# Tuning a nanobody against a SWIM zinc finger protein

The target is a SWIM zinc finger family protein from Cytophagales, possibly just one domain of it: MLSFTEFEEDIPEKILERGLDYYENRQVEEVEKMGENEFSALVMGSEEYEVYVKIEKDFVTEYACTCPFDYGDVCKHIVAVLFYIRDADPDDFDTSTTSAQLALVFNEISEEEIRNFLLNNLKRNRKLREIFFDEFG

The starting binder is a 118-residue nanobody: EVQLVESGGGLVQPGGSLRLSCAASGYTVSTNSMGWYRQAPGKGREFVAAIFSNGYTMYADSVKGRFTISRDNSKNTVYLQMNSLRAEDTAVYYCAAPESGSSSFGYWGQGTQVTVSS

Predicted structure:
Amino acid sequence: MLSFTEFEEDIPEKILERGLDYYENRQVEEVEKMGENEFSALVMGSEEYEVYVKIEKDFVTEYACTCPFDYGDVCKHIVAVLFYIRDADPDDFDTSTTSAQLALVFNEISEEEIRNFLLNNLKRNRKLREIFFDEFG
Amino acid sequence: EVQLVESGGGLVQPGGSLRLSCAASGYTVSTNSMGWYRQAPGKGREFVAAIFSNGYTMYADSVKGRFTISRDNSKNTVYLQMNSLRAEDTAVYYCAAPESGSSSFGYWGQGTQVTVSS
């Protein structure tokens, strides 16, 4: 089980050093708290990678990165994000984000439900309808 | 104990669609994360998509806008809807699940072949 407070003890030194470099060079961006224990982030390098982590108490219970599947369990991008979250002021994460909440809902509903919701709201909301026609009209 | 069984692979023309399924047993899809990975000939295994316990989804850049991961908790099954398929999507597709307390995906299916060819 990967420790959140002492994750350095569980990660090979080479990966740890590379992740620290990413963090110290401010390559961890757009960190978003999506619930009480869940975070997403972008890690910027020559390519852009998305990282997701879930932290329960003192442990990282879920994590993944969009980088190619490769060497080791935890990549340098995940390490960089863990450094960022651990160094962040806890109060910086005291609100849920709307985008993460929307992603959860969109994953659970059908395309028919989305279409019906959108049509009903377009009929009732002039501003939204104007935006829709600007994009698709 | 954990078994992951992929299905839905096959031969399809460019621009076509396929839906992959991953039926899980001994592993509860609704409360845990699941991933799809693929391996093309001569290449390493690469991340395709994941769905996490809270329903959040992630996609590799190469498939964003074309592939959709979803789950049906009543069937304990995860899906990968693949649209606008391209030759470079040709690979063996694996569903994967992390072991409890593990840092890596420790449970893997046998894989299903997807071939995109004109």

Numbering runs sequentially along each chain, with no antibody scheme. All structures and outcomes here come from computation, with nothing measured.

The site centers on the target's strands. In the binder's CDR2 loop, Phe52, Tyr56 and Met58 gather around target Tyr52, Asn54 hydrogen-bonds to it, and Ser53 bonds to target Lys54 and Glu62. CDR3 reaches target Met1, Tyr63 and Asp73. Each candidate mutates the binder and is compared with the baseline, the best design so far.

## 1. Asn54 to Ile, Thr57 to Ser, Tyr59 to Leu

With these mutations, predicted binding comes out weaker than the baseline's. Ile54 rests against target Glu38, Tyr52 and Leu104, but its hydrocarbon side chain cannot keep Asn54's hydrogen bond to target Tyr52. That is the likeliest cost, since the other two CDR2 positions hardly engage the target.

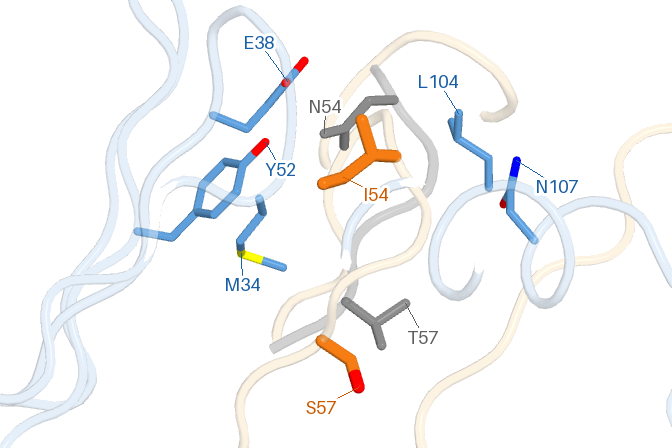
Asn54 to Ile and Thr57 to Ser, with old side chains gray, new ones orange, and target residues including Glu38, Tyr52 and Leu104 blue. Dashes in these pictures mark polar contacts in a single prediction; some don't hold up in repeat predictions, and the text doesn't count them.

## 2. Ser33 to Ala, Ser100 to Gly

This pair is predicted to enhance affinity and becomes the baseline. In CDR1, Ser33 only grazes target Glu62, whereas Ala33 sits against it and adds a backbone hydrogen bond. Binder Phe52 reaches that glutamate too. Position 100 has no lasting contact either way. Trimming side chains may allow a closer fit.

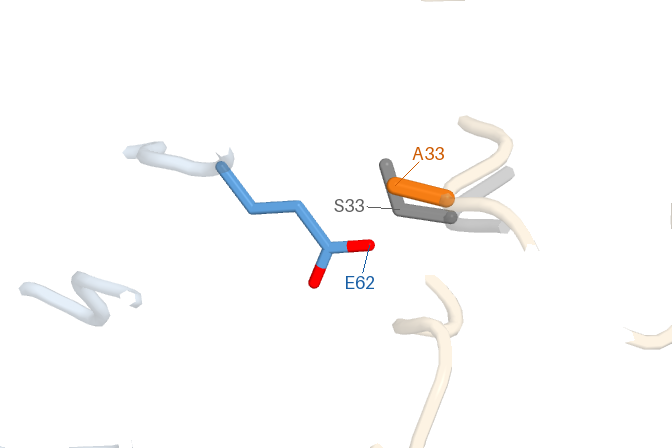
Ser33 to Ala beside target Glu62.

## 3. Gly101 to Arg, Ser102 to Ile, Ser104 to Val

The predicted effect is strongly unfavorable, and no reliable complex emerges. The original CDR3 residues lightly contact the target's N-terminus and Tyr63, with Ser104 bonding to Tyr63 through the backbone. Bulkier residues may not fit so near the target, but the culprit is unclear.

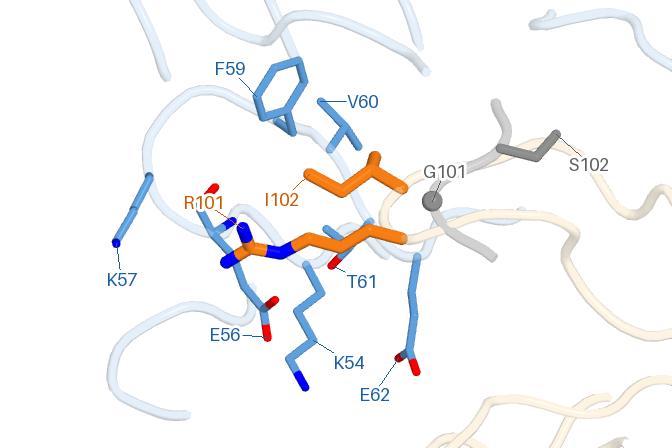
Gly101 to Arg and Ser102 to Ile, overlaid on the earlier pose near target Val60, Thr61 and Glu62.

## 4. Phe52 to Tyr, Tyr56 to Trp

Modelled binding comes out far weaker, with no dependable placement of the binder. Baseline Phe52 lies against target Tyr52, Glu62 and Ala64, while Tyr56 covers target Met34 and Tyr52 and hydrogen-bonds to Glu50. Both replacements are larger, and Trp lacks the bonding hydroxyl, so staying aromatic is apparently not enough.

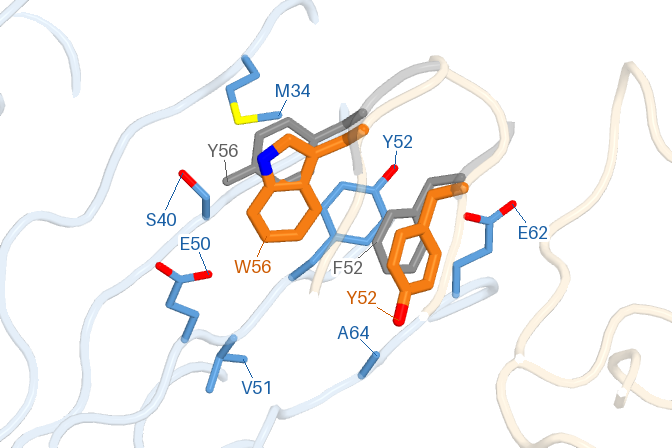
Phe52 to Tyr and Tyr56 to Trp among target Met34, Glu50, Tyr52, Glu62 and Ala64.

## 5. Gly55 to Asn, Pro98 to Leu

This candidate is predicted to raise affinity and takes over as the baseline. Neither position holds a steady target contact before or after, so contacts do not explain the gain. Replacing flexible glycine and rigid proline may change how CDR2 and CDR3 fold.

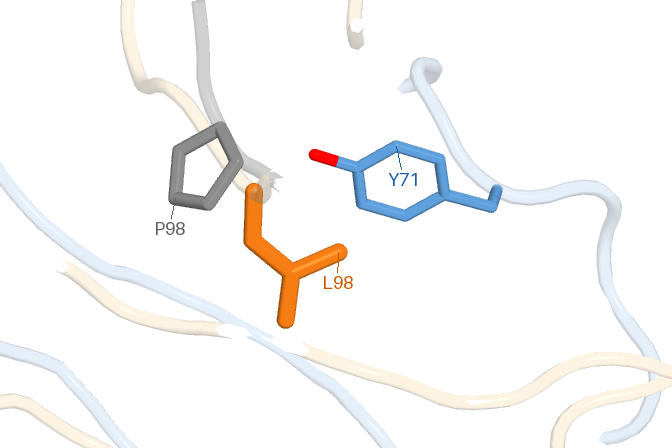
Pro98 to Leu, shown with target Tyr71.

## 6. Gly100 to Ser, Ser104 to Ile

The computed effect is unfavorable, despite added contacts. Both original CDR3 residues merely skim the target. Ser100 now hydrogen-bonds to the backbone of target Val60 and Thr61, and Ile104 leans on target Gly72 and Asp73. A greasy side chain beside a charged aspartate may be a poor trade.

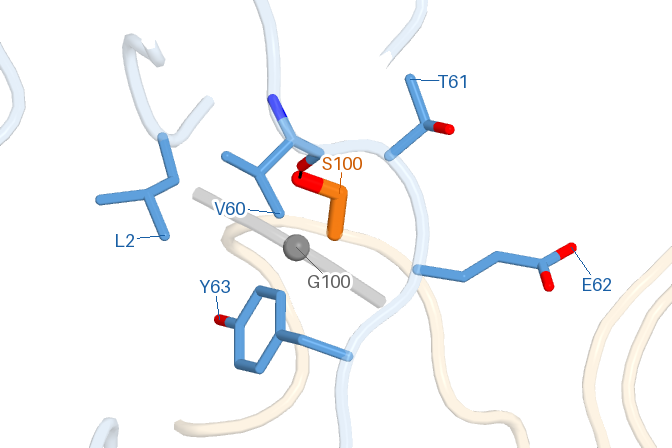
Gly100 to Ser near target Val60, Thr61 and Tyr63.

## 7. Ser30 to Gly, Ser103 to Leu, Phe105 to Ala

Predicted binding comes out stronger, and all three mutations carry forward into the baseline. None of the old residues holds a steady contact. Gly30 still has none, but Leu103 brushes target Tyr63 and Ala64, and Ala105 settles against target Asp73.

Binder Ala33 and Phe52 ease away from target Glu62, while Gly101 gains a backbone-to-backbone hydrogen bond with target Tyr63 and Ser102 nestles against that residue. Better seating of CDR3 plausibly explains the gain.

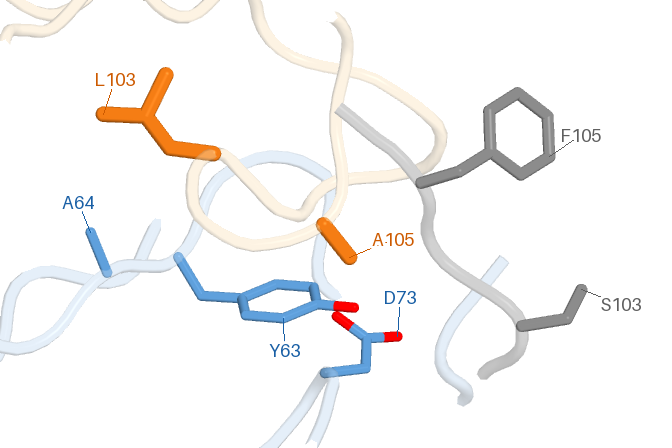
Ser103 to Leu and Phe105 to Ala near target Tyr63, Ala64 and Asp73, with the old binder overlaid on the new pose.

## 8. Tyr56 to Met, Gly100 to Val, Leu103 to Val

This candidate is predicted to lower affinity sharply. Met56 keeps contact with target Met34 and Tyr52 but loses Ser40 and, lacking a hydroxyl, the bond to Glu50. The binder shifts: Val100 has no steady partner, Val103 moves to target Asp10 and Val74, and Gly101 and Ser102 release target Tyr63. The new contacts apparently cannot make up for these losses.

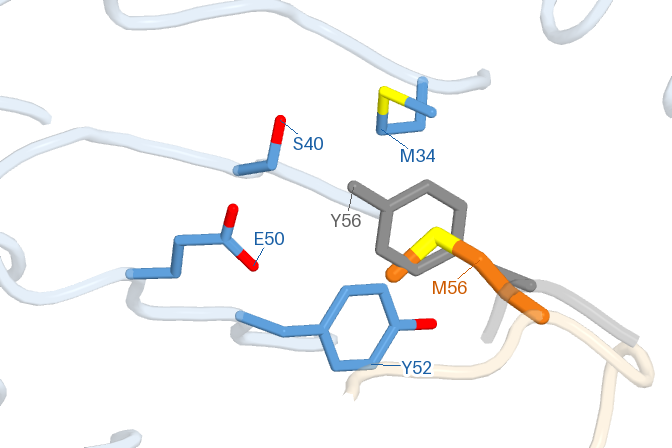
Tyr56 to Met among target Met34, Ser40, Glu50 and Tyr52.

## 9. Asn55 to Leu, Leu98 to His, Ser102 to Lys

The modelled effect is strongly unfavorable. Baseline Leu98 by now rests on target Glu62, and His98 moves to Tyr63. Lys102 bonds to target Tyr63 through the backbone but gives up serine's bond to Asp73, despite its complementary charge. Gly101's backbone bond also goes, suggesting a disturbed CDR3. Position 55 stays out of contact.

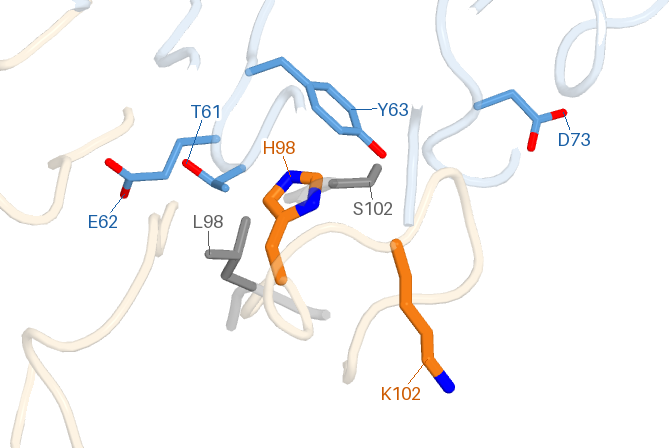
Leu98 to His and Ser102 to Lys near target Glu62, Tyr63 and Asp73.

## 10. Ser53 to Gly, Gly100 to His, Ser104 to Arg

Computed binding comes out far weaker. Arg104 forms a salt bridge with target Asp73, and His100 just reaches target Thr61, but Gly53 loses serine's bonds to target Lys54 and Glu62. The binder also shifts, bringing its Asp61 near the like-charged target Glu48. The salt bridge seems too little compensation.

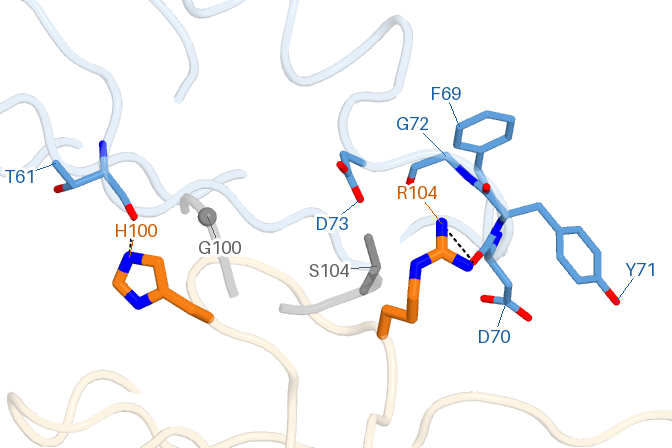
Gly100 to His and Ser104 to Arg near target Thr61, Tyr71 and Asp73.

## 11. Ser53 to Gly, Tyr56 to Val

This pair is predicted to cut affinity severely and yields no trustworthy complex. It removes the CDR2 hydroxyls that bond to target Lys54, Glu62 and Glu50. Valine is also probably too short to cover target Met34, Ser40 and Tyr52 as the ring does.

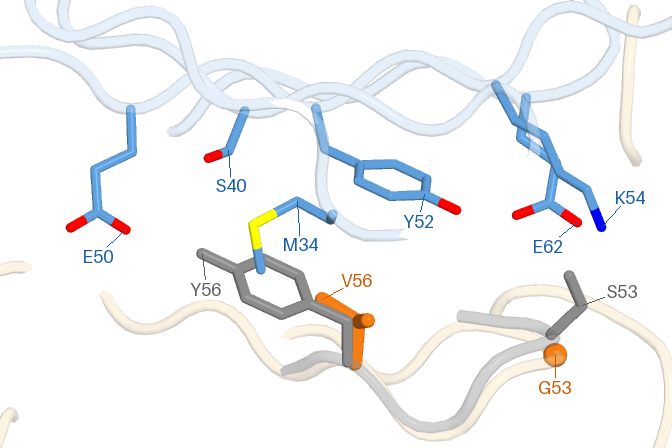
Ser53 to Gly and Tyr56 to Val with target Met34, Glu50, Tyr52, Lys54 and Glu62.

## 12. Asn32 to Leu, Leu103 to Met, Ser104 to Gly

The predicted effect is unfavorable. Leu32 in CDR1 stays marginal near target Glu62, Met103 loses leucine's faint contact with target Tyr63 and Ala64, and Gly104 only skims target Asp73. Such small contact changes offer no clear explanation.

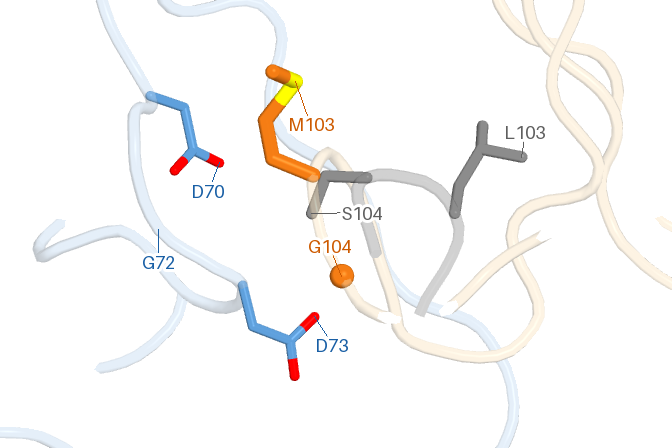
Leu103 to Met and Ser104 to Gly near target Gly72 and Asp73, with the old binder overlaid on the new pose.

## 13. Ala33 to Ser, Asn55 to Gly, Leu98 to Phe

Predicted binding comes out weaker. Phe98 keeps leucine's contact with target Glu62, and position 55 remains free. Ser33 gains a hydrogen bond to that glutamate, but binder Ser53 loses its bonds to both target Glu62 and Lys54. The two serines may compete for one partner.

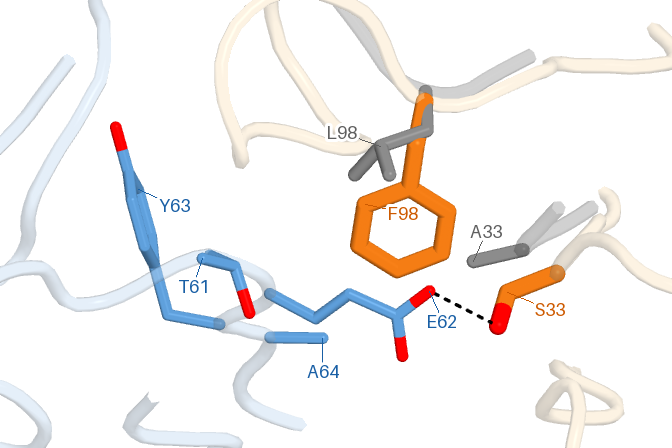
Ala33 to Ser and Leu98 to Phe around target Glu62.

## 14. Asn54 to Gly, Leu103 to Met

This candidate is predicted to lower affinity greatly. Gly54 cannot make the side-chain bond to target Tyr52, and Met103 again lacks a steady contact. The binder shifts, pulling framework Phe47 off target Thr66 and Leu98 off target Glu62. Together with candidate 1, this suggests that Asn54 helps position CDR2.

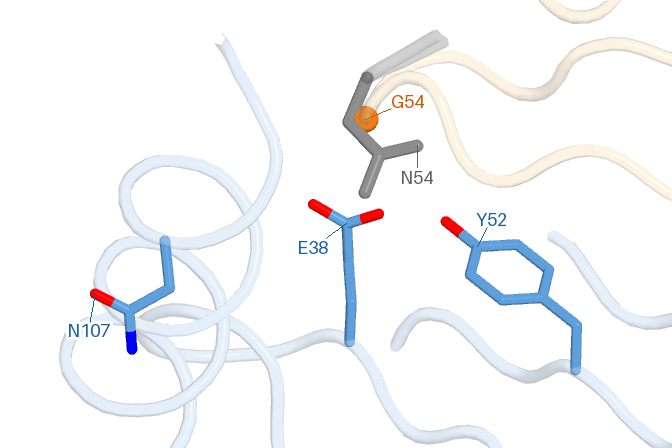
Asn54 to Gly near target Glu38, Tyr52 and Asn107.

## 15. Ala33 to Arg, Ser104 to Leu

The computed effect is strongly unfavorable. Arg33 presses against target Glu62 without forming a salt bridge, and Leu104 loses serine's light contact with target Gly72 and Asp73. Binder Asn54 gains a bond to target Glu38, but Ser53 loses both of its bonds and Phe47 leaves target Thr66. The long arginine may unsettle CDR2.

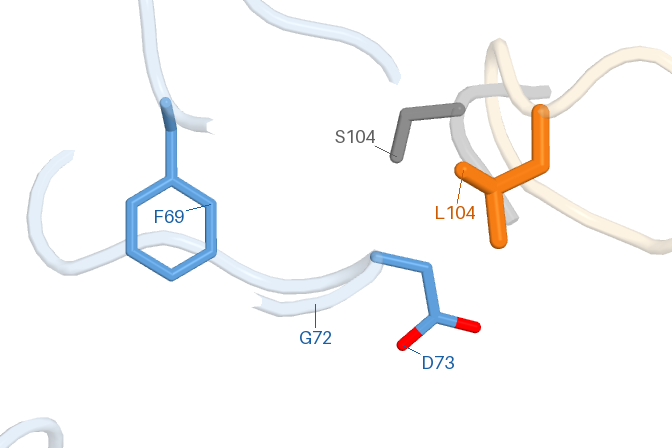
Ser104 to Leu near target Phe69, Gly72 and Asp73.

## 16. Ser53 to Phe, Gly101 to Ala, Ser102 to Glu

Modelled binding comes out far weaker, with no credible docking. Phe53 cannot replace serine's bonds to target Lys54 and Glu62. Ala101 adds bulk where the backbone meets target Tyr63, and Glu102 puts negative charge where serine bonds to target Asp73. Any of these could be responsible.

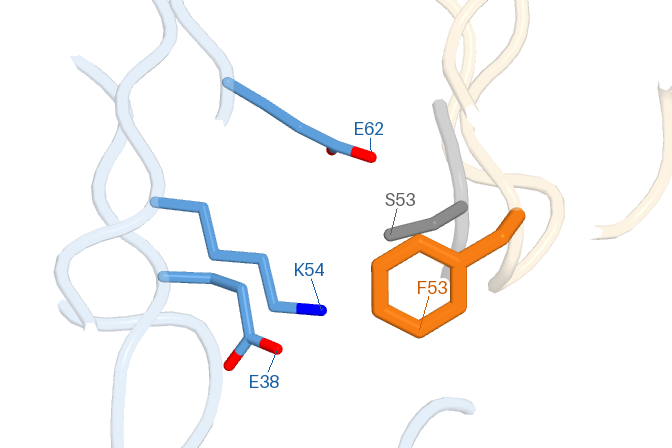
Ser53 to Phe, overlaid on the earlier pose beside target Glu38, Lys54 and Glu62.

## 17. Asn55 to Lys, Gly101 to Tyr

This pair is predicted to reduce affinity markedly. Lys55, like asparagine, finds no partner. Tyr101 lies against target Met1, but the backbone bond to target Tyr63 disappears, as does Ser102's contact there. Although Gly100 now bonds to target Thr61, the ring seems to displace the loop from a better position.

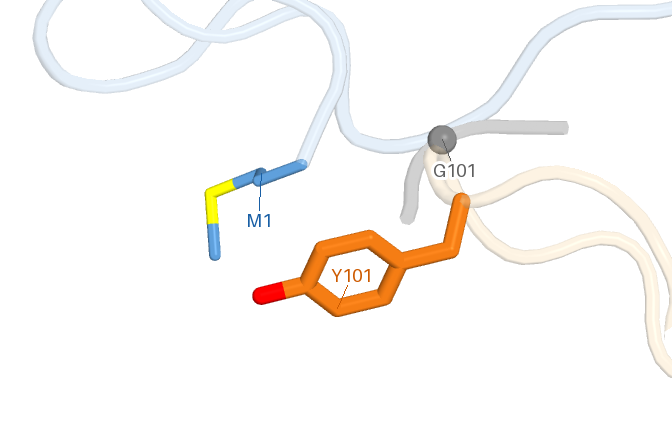
Gly101 to Tyr beside target Met1, with the old binder overlaid on the new pose.

## 18. Ala33 to Leu, Ala105 to Lys

The predicted effect is roughly neutral, and the baseline stays. Leu33 grazes target Glu62 and Tyr63, while Lys105 loosens alanine's contact with target Asp73 and forms no salt bridge. Binder Phe52 and Met58 gain contacts, perhaps offsetting others that slip, including Ser53's bond to target Lys54.

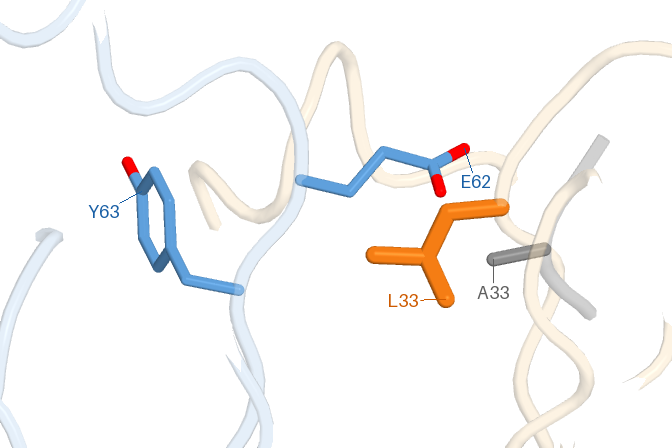
Ala33 to Leu near target Glu62 and Tyr63.

## What this target wants

The best design is candidate 7, which also carries the mutations of candidates 2 and 5: EVQLVESGGGLVQPGGSLRLSCAASGYTVGTNAMGWYRQAPGKGREFVAAIFSNNYTMYADSVKGRFTISRDNSKNTVYLQMNSLRAEDTAVYYCAALEGGSLSAGYWGQGTQVTVSS

Its modelled interface is confident, and its predicted binding is far better than the starting nanobody's.

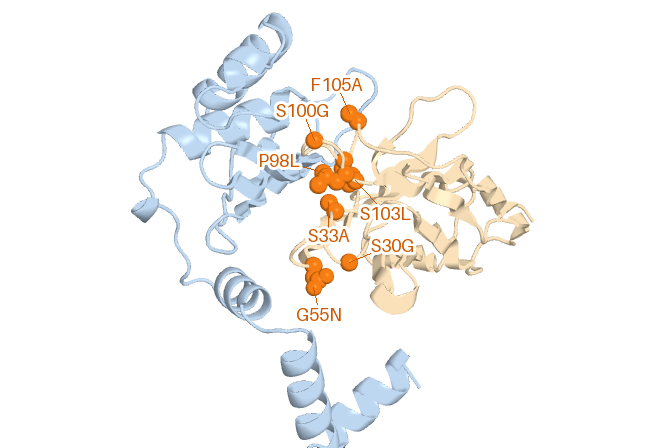
The final complex, with the target pale blue, the binder pale orange and mutated side chains as orange spheres.

Mutations always came in groups, so preferences at single positions are inferences. The predictions favor keeping CDR2's contact residues: Phe52, Tyr56 and Met58 as a hydrophobic cluster around target Tyr52, with framework Phe47 against target Thr66. They also favor its hydrogen bonds, from Tyr56's hydroxyl to target Glu50, Asn54's amide to target Tyr52, and the small, polar Ser53 to target Glu62 and Lys54.

In CDR3, the predictions favor Leu98 against target Glu62, glycines at 100 and 101 with the latter's backbone bonded to target Tyr63, and Ser102 spanning target Tyr63 and Asp73. Leu103, Ser104 and Ala105 complete the preferred loop, though positions 105 and 33 tolerate larger residues in one combination.

The predictions argue against removing CDR2's hydrogen-bonding groups, enlarging its aromatics, or adding bulk at positions 100 to 102 and 104. Nor do they reward placing arginine or lysine beside target Glu62 or Asp73 simply to match charge.